Substitutions in a nanobody against a Klebsiella winged helix-turn-helix regulator

The chemical problem at this site was to satisfy several kinds of surface at once. The target, a winged helix-turn-helix transcriptional regulator from Klebsiella, presented helices rich in acidic side chains beside strands and loops that mixed charged and aromatic residues. A binder had to cover the nonpolar patches without leaving charges or backbone groups buried and unpaired. Nothing was measured in a lab: the structures were computed, and every outcome was judged from a predicted interface.

The target sequence was: MEETGKTAAGKSPLSSKNEILSGCQAQTIFNHITSKWGVKTIIVLMQGELRFSQLKRHLHNITDRMLIKTLHELEEDGLICREFNETERNKAFYSLSSEGNELAVILKSVTEWVQSFSTRSS

The starting nanobody was: EVQLVESGGGLVQTGGSLRLSCTASGSGKFSATTGWYRQVPGTQYELVAGIYSRRRIKYEDSVKGRFTISRDNAKNTLYLQMNSLKPEDTGMYYCAGSLYMRYDLSWGQGTQVTVSS

Backbone model:
Amino acid sequence: MEETGKTAAGKSPLSSKNEILSGCQAQTIFNHITSKWGVKTIIVLMQGELRFSQLKRHLHNITDRMLIKTLHELEEDGLICREFNETERNKAFYSLSSEGNELAVILKSVTEWVQSFSTRSS
Amino acid sequence: EVQLVESGGGLVQTGGSLRLSCTASGSGKFSATTGWYRQVPGTQYELVAGIYSRRRIKYEDSVKGRFTISRDNAKNTLYLQMNSLKPEDTGMYYCAGSLYMRYDLSWGQGTQVTVSS
């Protein structure tokens, strides 16, 4: 005896996508964290919270406009936090979120692999 | 220029309620970080409630269960519903947040909340 049922269910409009990343949010985050300044900003923040001017000093040759854009993107993605302390309400401090720290470890491993790869003896 | 404009403050009796609103004017749009802060005379600013990215919300311990922060992104407006108000909640309440294309936190001028016995 063969069971015949409806075959209409089982696929959503999104299940036919042929993409490495599914979903607009995932692609957006990927673009931010693979950008030149996105990677560097995340790694620099592994040292702890920094003000805008301190970040700019660590990110040699970045423009104010580019750093502002990068920080907004990473903040919206939930990878960094922008806060102030009780004594300096007009100054923002940037730090990695819990999720940002997870990603920072991964990104640092990528940079270490590249360094090792680039110096290998054959 | 962008201004944050608070409203909804006032005088209320102990146990009463107020709803604060804050709108970013001009070209300003709230981004990920927004919050309400307060200053009781003679004290430092303290976070009352904050909304962060990925819908993380934090409340100061003394207001948990009594205050509710929310944000309407379509109206570019931040709210603070304050219930079961106590005299200790008296202070100047400020809206603060990150705005698109800014690197500092922007602050409003504040709205007074006074809770009488």

Residues were numbered sequentially along each chain, without an antibody numbering scheme. In the starting model, the binder's CDR1 and CDR2 loops met the target's helical stretch from Glu75 to Asp77. CDR3 made backbone hydrogen bonds to the target's His72, Arg82 and Tyr94, while the binder's framework residues Tyr37, Tyr45 and Trp107 covered the region of target Phe84 and Arg89. Each mutant was built on the best design so far, called the baseline, and compared with it.

Ser53 to Tyr, in CDR2, was predicted to be damaging. The serine had hydrogen-bonded to the backbone of target Glu75 and rested against Glu76, whereas the mutant could not be placed on the target with confidence. A small hydroxyl side chain can approach a helix backbone closely, and a phenol ring probably did not fit the same space. Ser53 stayed.

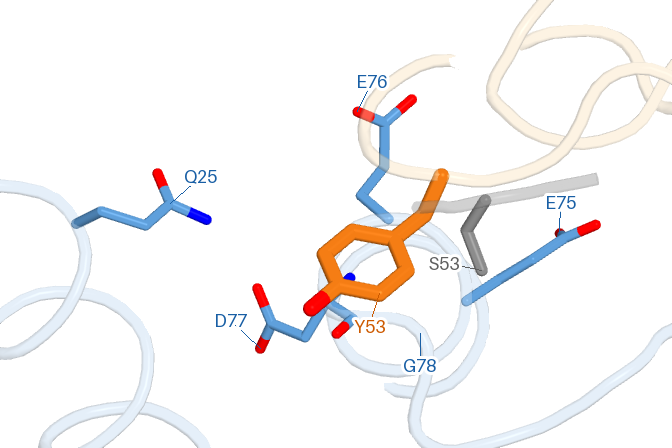
Binder Ser53 to Tyr near target Glu75, Glu76 and Asp77, with the old side chain in gray, the new one in orange and the target's residues in blue. The close-ups each come from a single predicted structure, whose polar contacts are dashed; a bond that most other predictions lack is treated as absent in the text.

With Met101 to Gly, in CDR3, the modelled interaction got stronger. Both residues hydrogen-bonded to target His72 through their backbone, so the contacts did not explain the gain. Glycine may have let the loop turn more easily, or simply removed a side chain that had little to do. This mutant became the baseline.

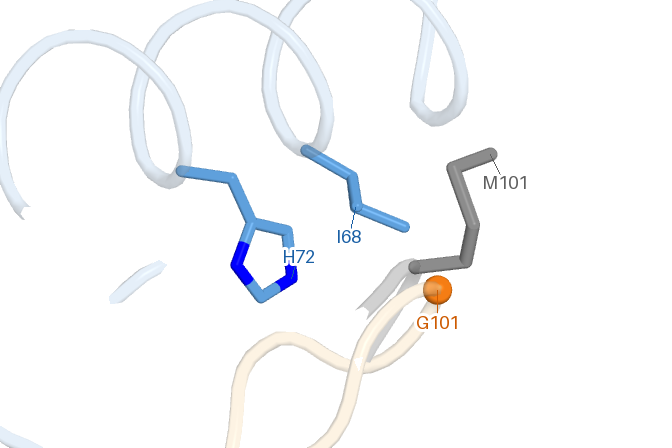
Binder Met101 to Gly, shown with target Ile68 and His72.

Tyr52 to Arg in CDR2 and Tyr103 to Pro in CDR3, made together, were predicted to boost binding. In the baseline Tyr52 had no consistent partner, but the arginine formed a salt bridge with target Glu83, as did the binder's Lys58. Pro103 kept the tyrosine's nonpolar contact with target Phe52 and Ile68, although the backbone hydrogen bond to Tyr94 went.

Elsewhere, binder Ser31 gained a hydrogen bond to target His72 and binder Asp104 settled against Lys91. The binder lost hydrogen bonds from Ser53 to the Gly78 backbone and from Gly101 to His72, along with the contact of Leu105 with Glu83. Charge pairing was a plausible source of the gain, but neither substitution was made alone, so the credit could not be divided. Both were carried forward.

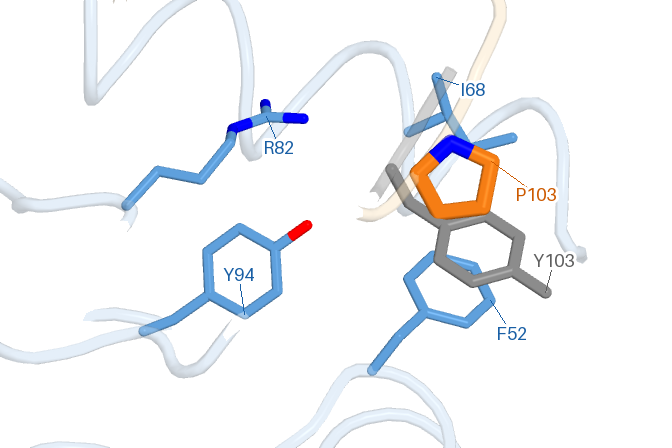
Binder Tyr103 to Pro, shown with target Phe52, Ile68, Arg82 and Tyr94.

When Arg56 to His in CDR2 was combined with Arg102 to Trp in CDR3, the modelled interface deteriorated sharply. Arg56 had formed a salt bridge with target Glu99, which the shorter, mostly neutral histidine only grazed. Trp102 kept the backbone hydrogen bond to target His72 and added one to Arg82, and binder Thr33 and Gly101 also picked up contacts. These additions did not compensate. The lost charge pair was the likelier cause, although the tryptophan could have contributed, and both arginines were retained.

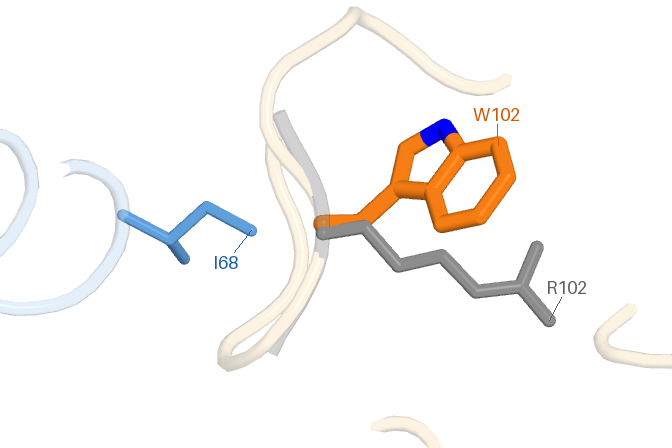
Binder Arg102 to Trp, shown with target Ile68.

For Leu105 to Val, in CDR3, the predicted effect was strongly negative. Leucine had lain against Arg82 and Phe84 on the target's strand, while valine touched Phe84 and Ala92 and no longer reached Arg82. Binder Thr33 gained hydrogen bonds, but Ser31 lost its bond to target His72, Tyr45 its contact with Phe84, and Asp104 its bond to the Ala92 backbone. Being one carbon smaller, valine may have underfilled the space and let its neighbors shift. The baseline was unchanged.

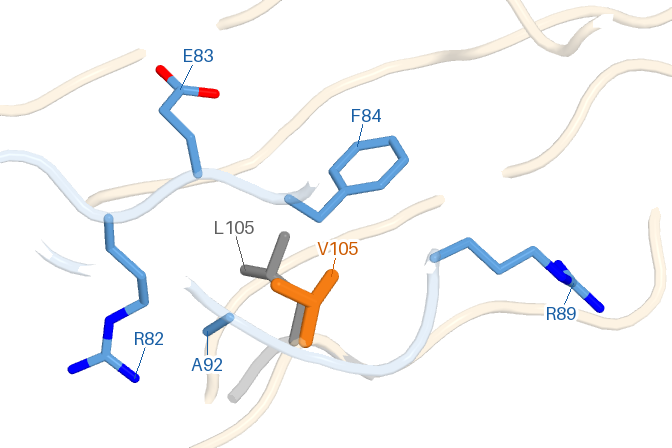
Binder Leu105 to Val among target Arg82, Glu83, Phe84, Arg89 and Ala92.

Leu99 to Phe, also in CDR3, made the modelled interaction weaker. Either residue hydrogen-bonded to target His72 through its backbone alone. Binder Ser31 lost its bond to His72, while Thr33 gained a backbone bond to Glu75. That exchange explained little, though it suggested that the larger ring disturbed the binder's own loops. Leucine was kept.

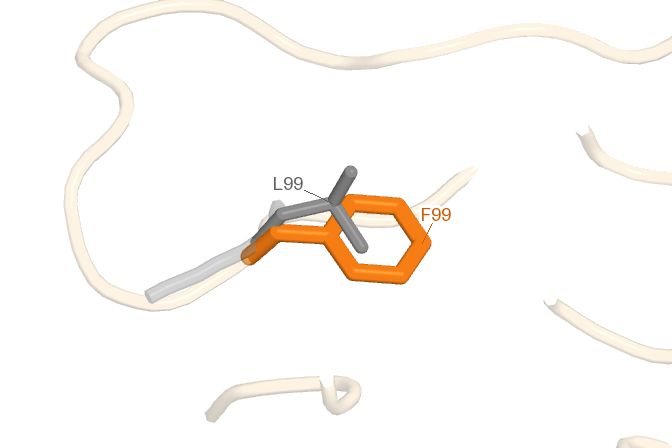
Binder Leu99 to Phe, with no target residue near enough to be drawn.

Arg52 to Ala was predicted to diminish binding greatly. The arginine's salt bridge with target Glu83 was beyond the reach and chemistry of a methyl group, and the mutant had no reliable docked position. This supported a real role for Arg52 in the modelled interface, without showing how much of the earlier gain it had supplied. The substitution was discarded.

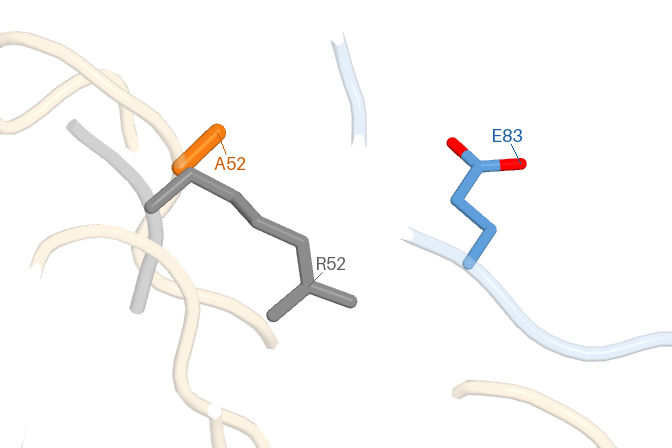
Binder Arg52 to Ala, shown with target Glu83.

Thr33 to Lys in CDR1, paired with Arg54 to Ser in CDR2, was predicted to be severely damaging. Thr33 had hydrogen-bonded to target Glu75, while Arg54 had only brushed Gln25, Ile29 and the stretch from Glu76 to Gly78. No trustworthy complex emerged for the mutant. Lysine might seem a natural partner for glutamate, but it may have been too long here, and removing Arg54 also took positive charge away from an acidic patch. The two effects could not be separated, and neither substitution was kept.

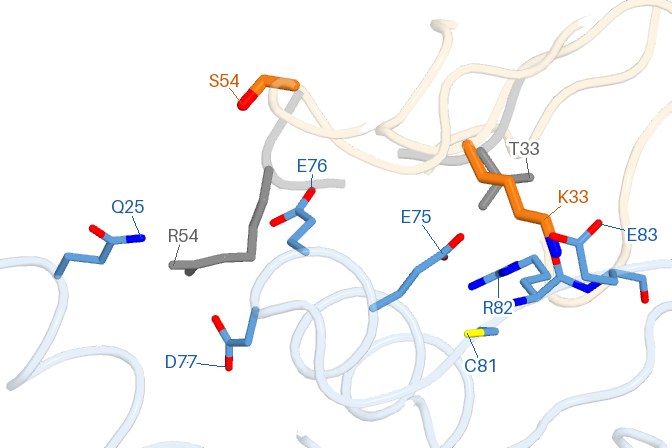
Binder Thr33 to Lys and Arg54 to Ser, laid onto the baseline pose near target Gln25, Glu75, Glu76, Asp77 and Arg82.

The modelled interaction got much weaker with Arg56 to Phe. An uncharged ring could not replace the salt bridge to target Glu99, and the binder's placement became uncertain. Together with the histidine-bearing mutant, this suggested that position 56 needed a long, positively charged side chain. Arg56 remained.

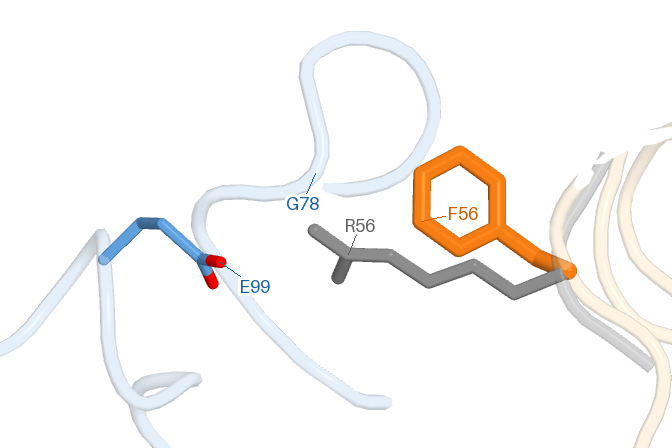
Binder Arg56 to Phe, laid onto the baseline pose beside target Gly78 and Glu99.

Leu99 to Asn and Leu105 to Phe, introduced together in CDR3, had a strongly negative predicted effect. Asn99 lost the backbone hydrogen bond to target His72 and made only glancing contact with Arg82. Phe105 still met Arg82, but exchanged Phe84 for Glu83 and Ala92. Binder Tyr100 shifted from target Glu76 to His72, while Ser31 lost its bond to His72 and Ala32 its contact with Glu75. The loop appeared to have been reseated, though either substitution could have been responsible. Both were dropped.

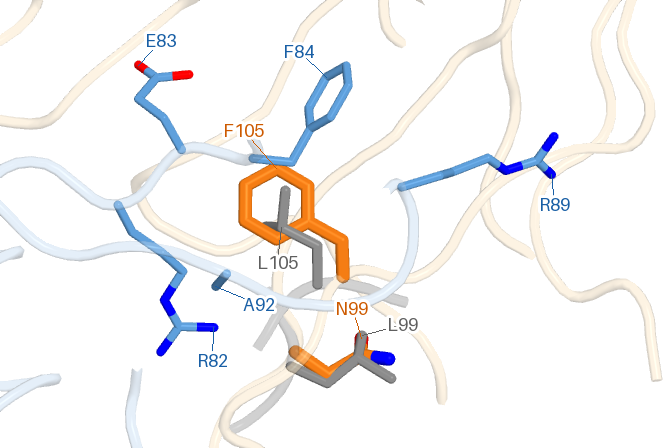
Binder Leu99 to Asn and Leu105 to Phe, shown with target Arg82, Glu83, Phe84, Arg89 and Ala92.

Thr33 to Ile caused the modelled interface to deteriorate badly. Isoleucine shares threonine's branched shape but is larger and lacks the hydroxyl that had bonded to target Glu75, and the mutant found no convincing position on the target. Considered alongside the lysine-bearing mutant, this pointed to a need for a short hydrogen-bond donor. Threonine was retained.

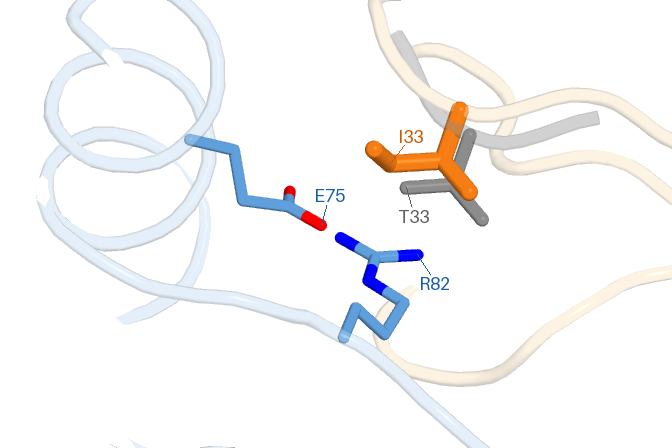
Binder Thr33 to Ile, shown with target Glu75 and Arg82.

Leu105 to Ile was predicted to be tolerated, with essentially no change. Isoleucine kept the contact with target Arg82 and traded Phe84 for Ala92, while binder Gly101 regained its backbone hydrogen bond to His72. Since isoleucine branches at the same carbon as valine, the valine result probably reflected insufficient size more than branching. With no advantage to the substitution, the baseline kept leucine.

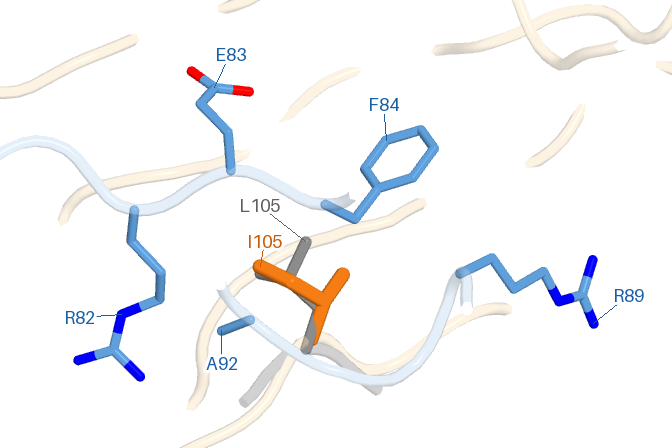
Binder Leu105 to Ile among target Arg82, Glu83, Phe84, Arg89 and Ala92.

Asp104 to Glu, in CDR3, was predicted to diminish binding sharply. The aspartate had nestled against target Lys91 and Ala92, hydrogen-bonding to the Ala92 backbone and, through its own backbone, to Tyr94. With glutamate, the complex could not be modelled confidently. The charge was the same, so the extra methylene probably spoiled a closely spaced arrangement. Asp104 stayed.

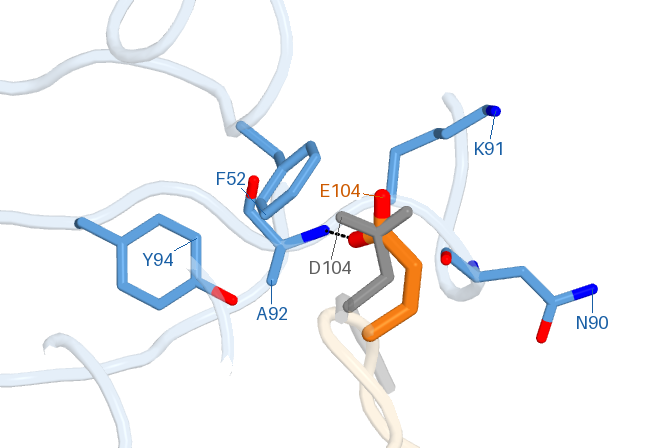
Binder Asp104 to Glu, shown with target Phe52, Asn90, Lys91, Ala92 and Tyr94.

With Ser31 to Gly, in CDR1, the modelled interface improved. Serine's hydrogen bond to target His72 disappeared, and glycine merely skimmed Glu76, but binder Tyr100 came to lie against His72. Removing the side chain may have made room for the tyrosine or relaxed CDR1. In either case, giving up a hydrogen bond did not have to be costly. This mutant became the baseline.

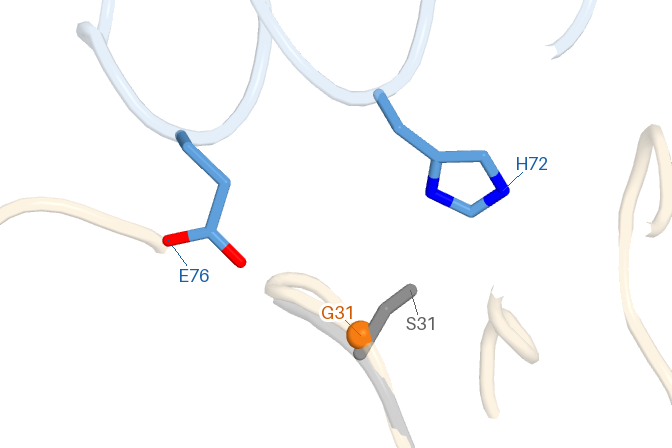
Binder Ser31 to Gly, shown with target His72 and Glu76.

Leu99 to Trp was predicted to be highly damaging. The backbone hydrogen bond to target His72 was lost, leaving only a faint contact with Arg82. Binder Arg102 and Pro103 gained backbone bonds to target Arg82 and Tyr94, respectively, but Asp104 lost its backbone bond to Arg82 and its snug fit against Ala92, and Tyr45 lost its bond to Arg89. The bulky indole seemed to shift CDR3 along the target. It was not carried forward.

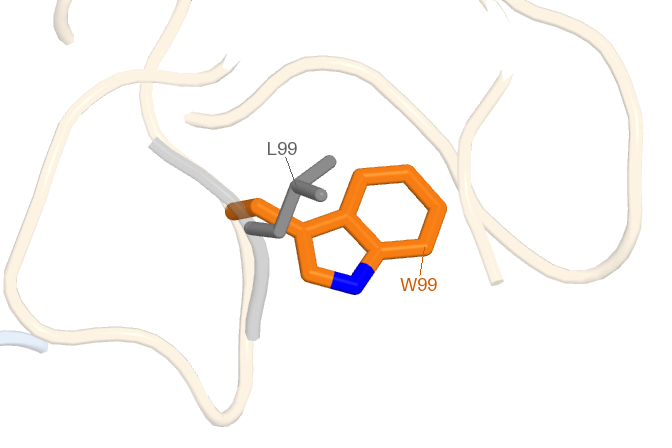
Binder Leu99 to Trp, with no target residue within drawing range.

Tyr100 to Gln together with Asp104 to Glu left the modelled interaction far weaker. Tyr100 had covered target His72 and Glu76 and hydrogen-bonded to Glu76, whereas glutamine scarcely reached His72. Glu104 kept the Lys91 contact and the bond to the Ala92 backbone, but lost the aspartate's bonds to Arg82 and Tyr94. New backbone bonds from binder Arg102 and Pro103 to those residues did not make up the difference. Because Glu104 had already fared badly alone, the cost of replacing Tyr100 remained uncertain. The baseline stood.

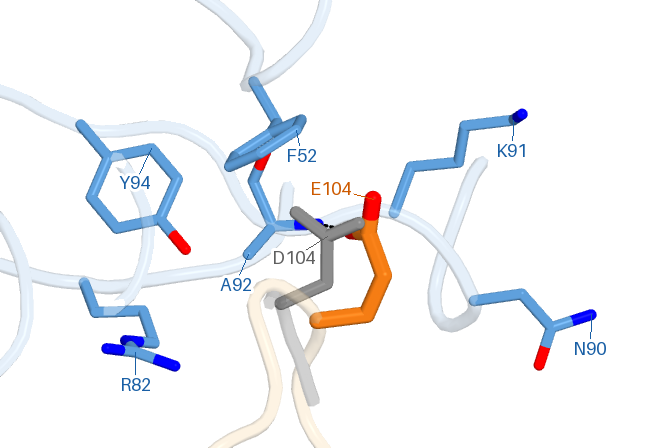
Binder Asp104 to Glu in the double mutant, shown with target Phe52, Arg82, Lys91, Ala92 and Tyr94.

For Leu99 to Tyr, the predicted effect was strongly negative. Tyrosine lost the backbone hydrogen bond to target His72 and found no lasting partner. Binder Arg102 and Pro103 again gained backbone bonds, and Arg56 bonded to the target's Gly78 backbone. However, binder Ala32 lost its hold against Glu76, and Asp104 lost its fit against Ala92 and its backbone bond to Tyr94. Across the mutants at position 99, leucine seemed to matter by shaping the loop, since its contact with the target came from the backbone. It was kept.

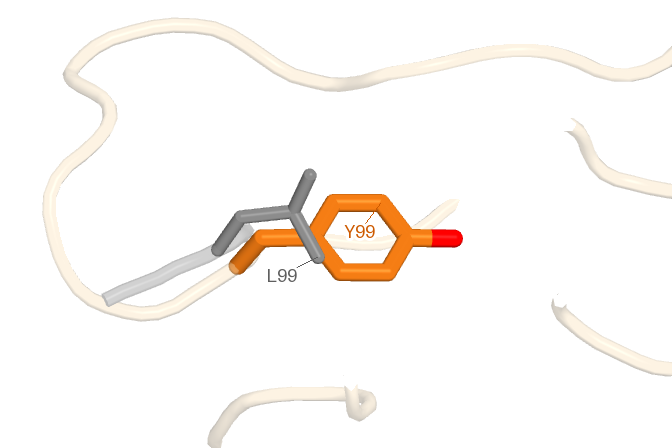
Binder Leu99 to Tyr, with no target residue close enough to appear.

The best design overall carried Ser31 to Gly, Tyr52 to Arg, Met101 to Gly and Tyr103 to Pro. Its modelled interaction was far stronger than that of the starting nanobody, and its interface was predicted with confidence.

Its sequence was: EVQLVESGGGLVQTGGSLRLSCTASGSGKFGATTGWYRQVPGTQYELVAGIRSRRRIKYEDSVKGRFTISRDNAKNTLYLQMNSLKPEDTGMYYCAGSLYGRPDLSWGQGTQVTVSS

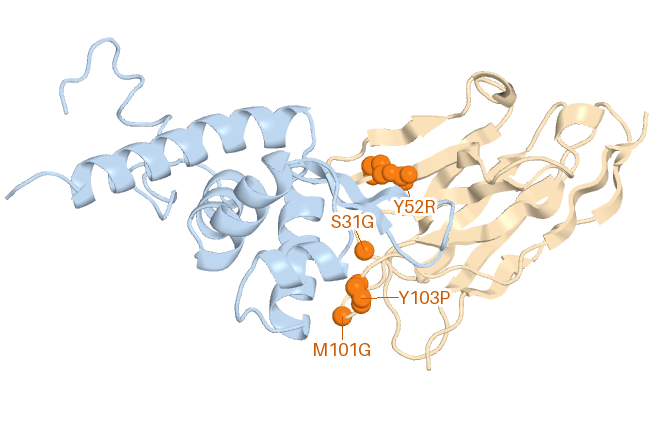
The whole final complex, with the target in pale blue, the binder in pale orange and the side chains that differ from the start as orange spheres.

Against this target, the predictions favored long, positive side chains facing the outlying glutamates: binder Arg52 and Lys58 at target Glu83, and binder Arg56 at Glu99. Near target Glu75 they favored small hydroxyl residues, Thr33 and Ser53. In CDR3 they favored Asp104 with its exact reach toward target Ala92 and Tyr94, leucine or isoleucine at 105 against Arg82, and leucine at 99, whose backbone bonded to His72. Glycine was preferred at binder positions 31 and 101. Binder Tyr100 over target His72 and Glu76, Pro103 against Phe52 and Ile68, and the framework aromatics around Phe84 and Arg89 completed the modelled interface, although their separate contributions were not tested.

The substitutions to avoid, according to the predictions, were those that removed the charge at binder position 52 or 56, put larger side chains at 33 or 53, placed an aromatic ring at 99, lengthened Asp104 or shrank Leu105. Hydrogen bonds gained elsewhere did not make up for disturbing these positions.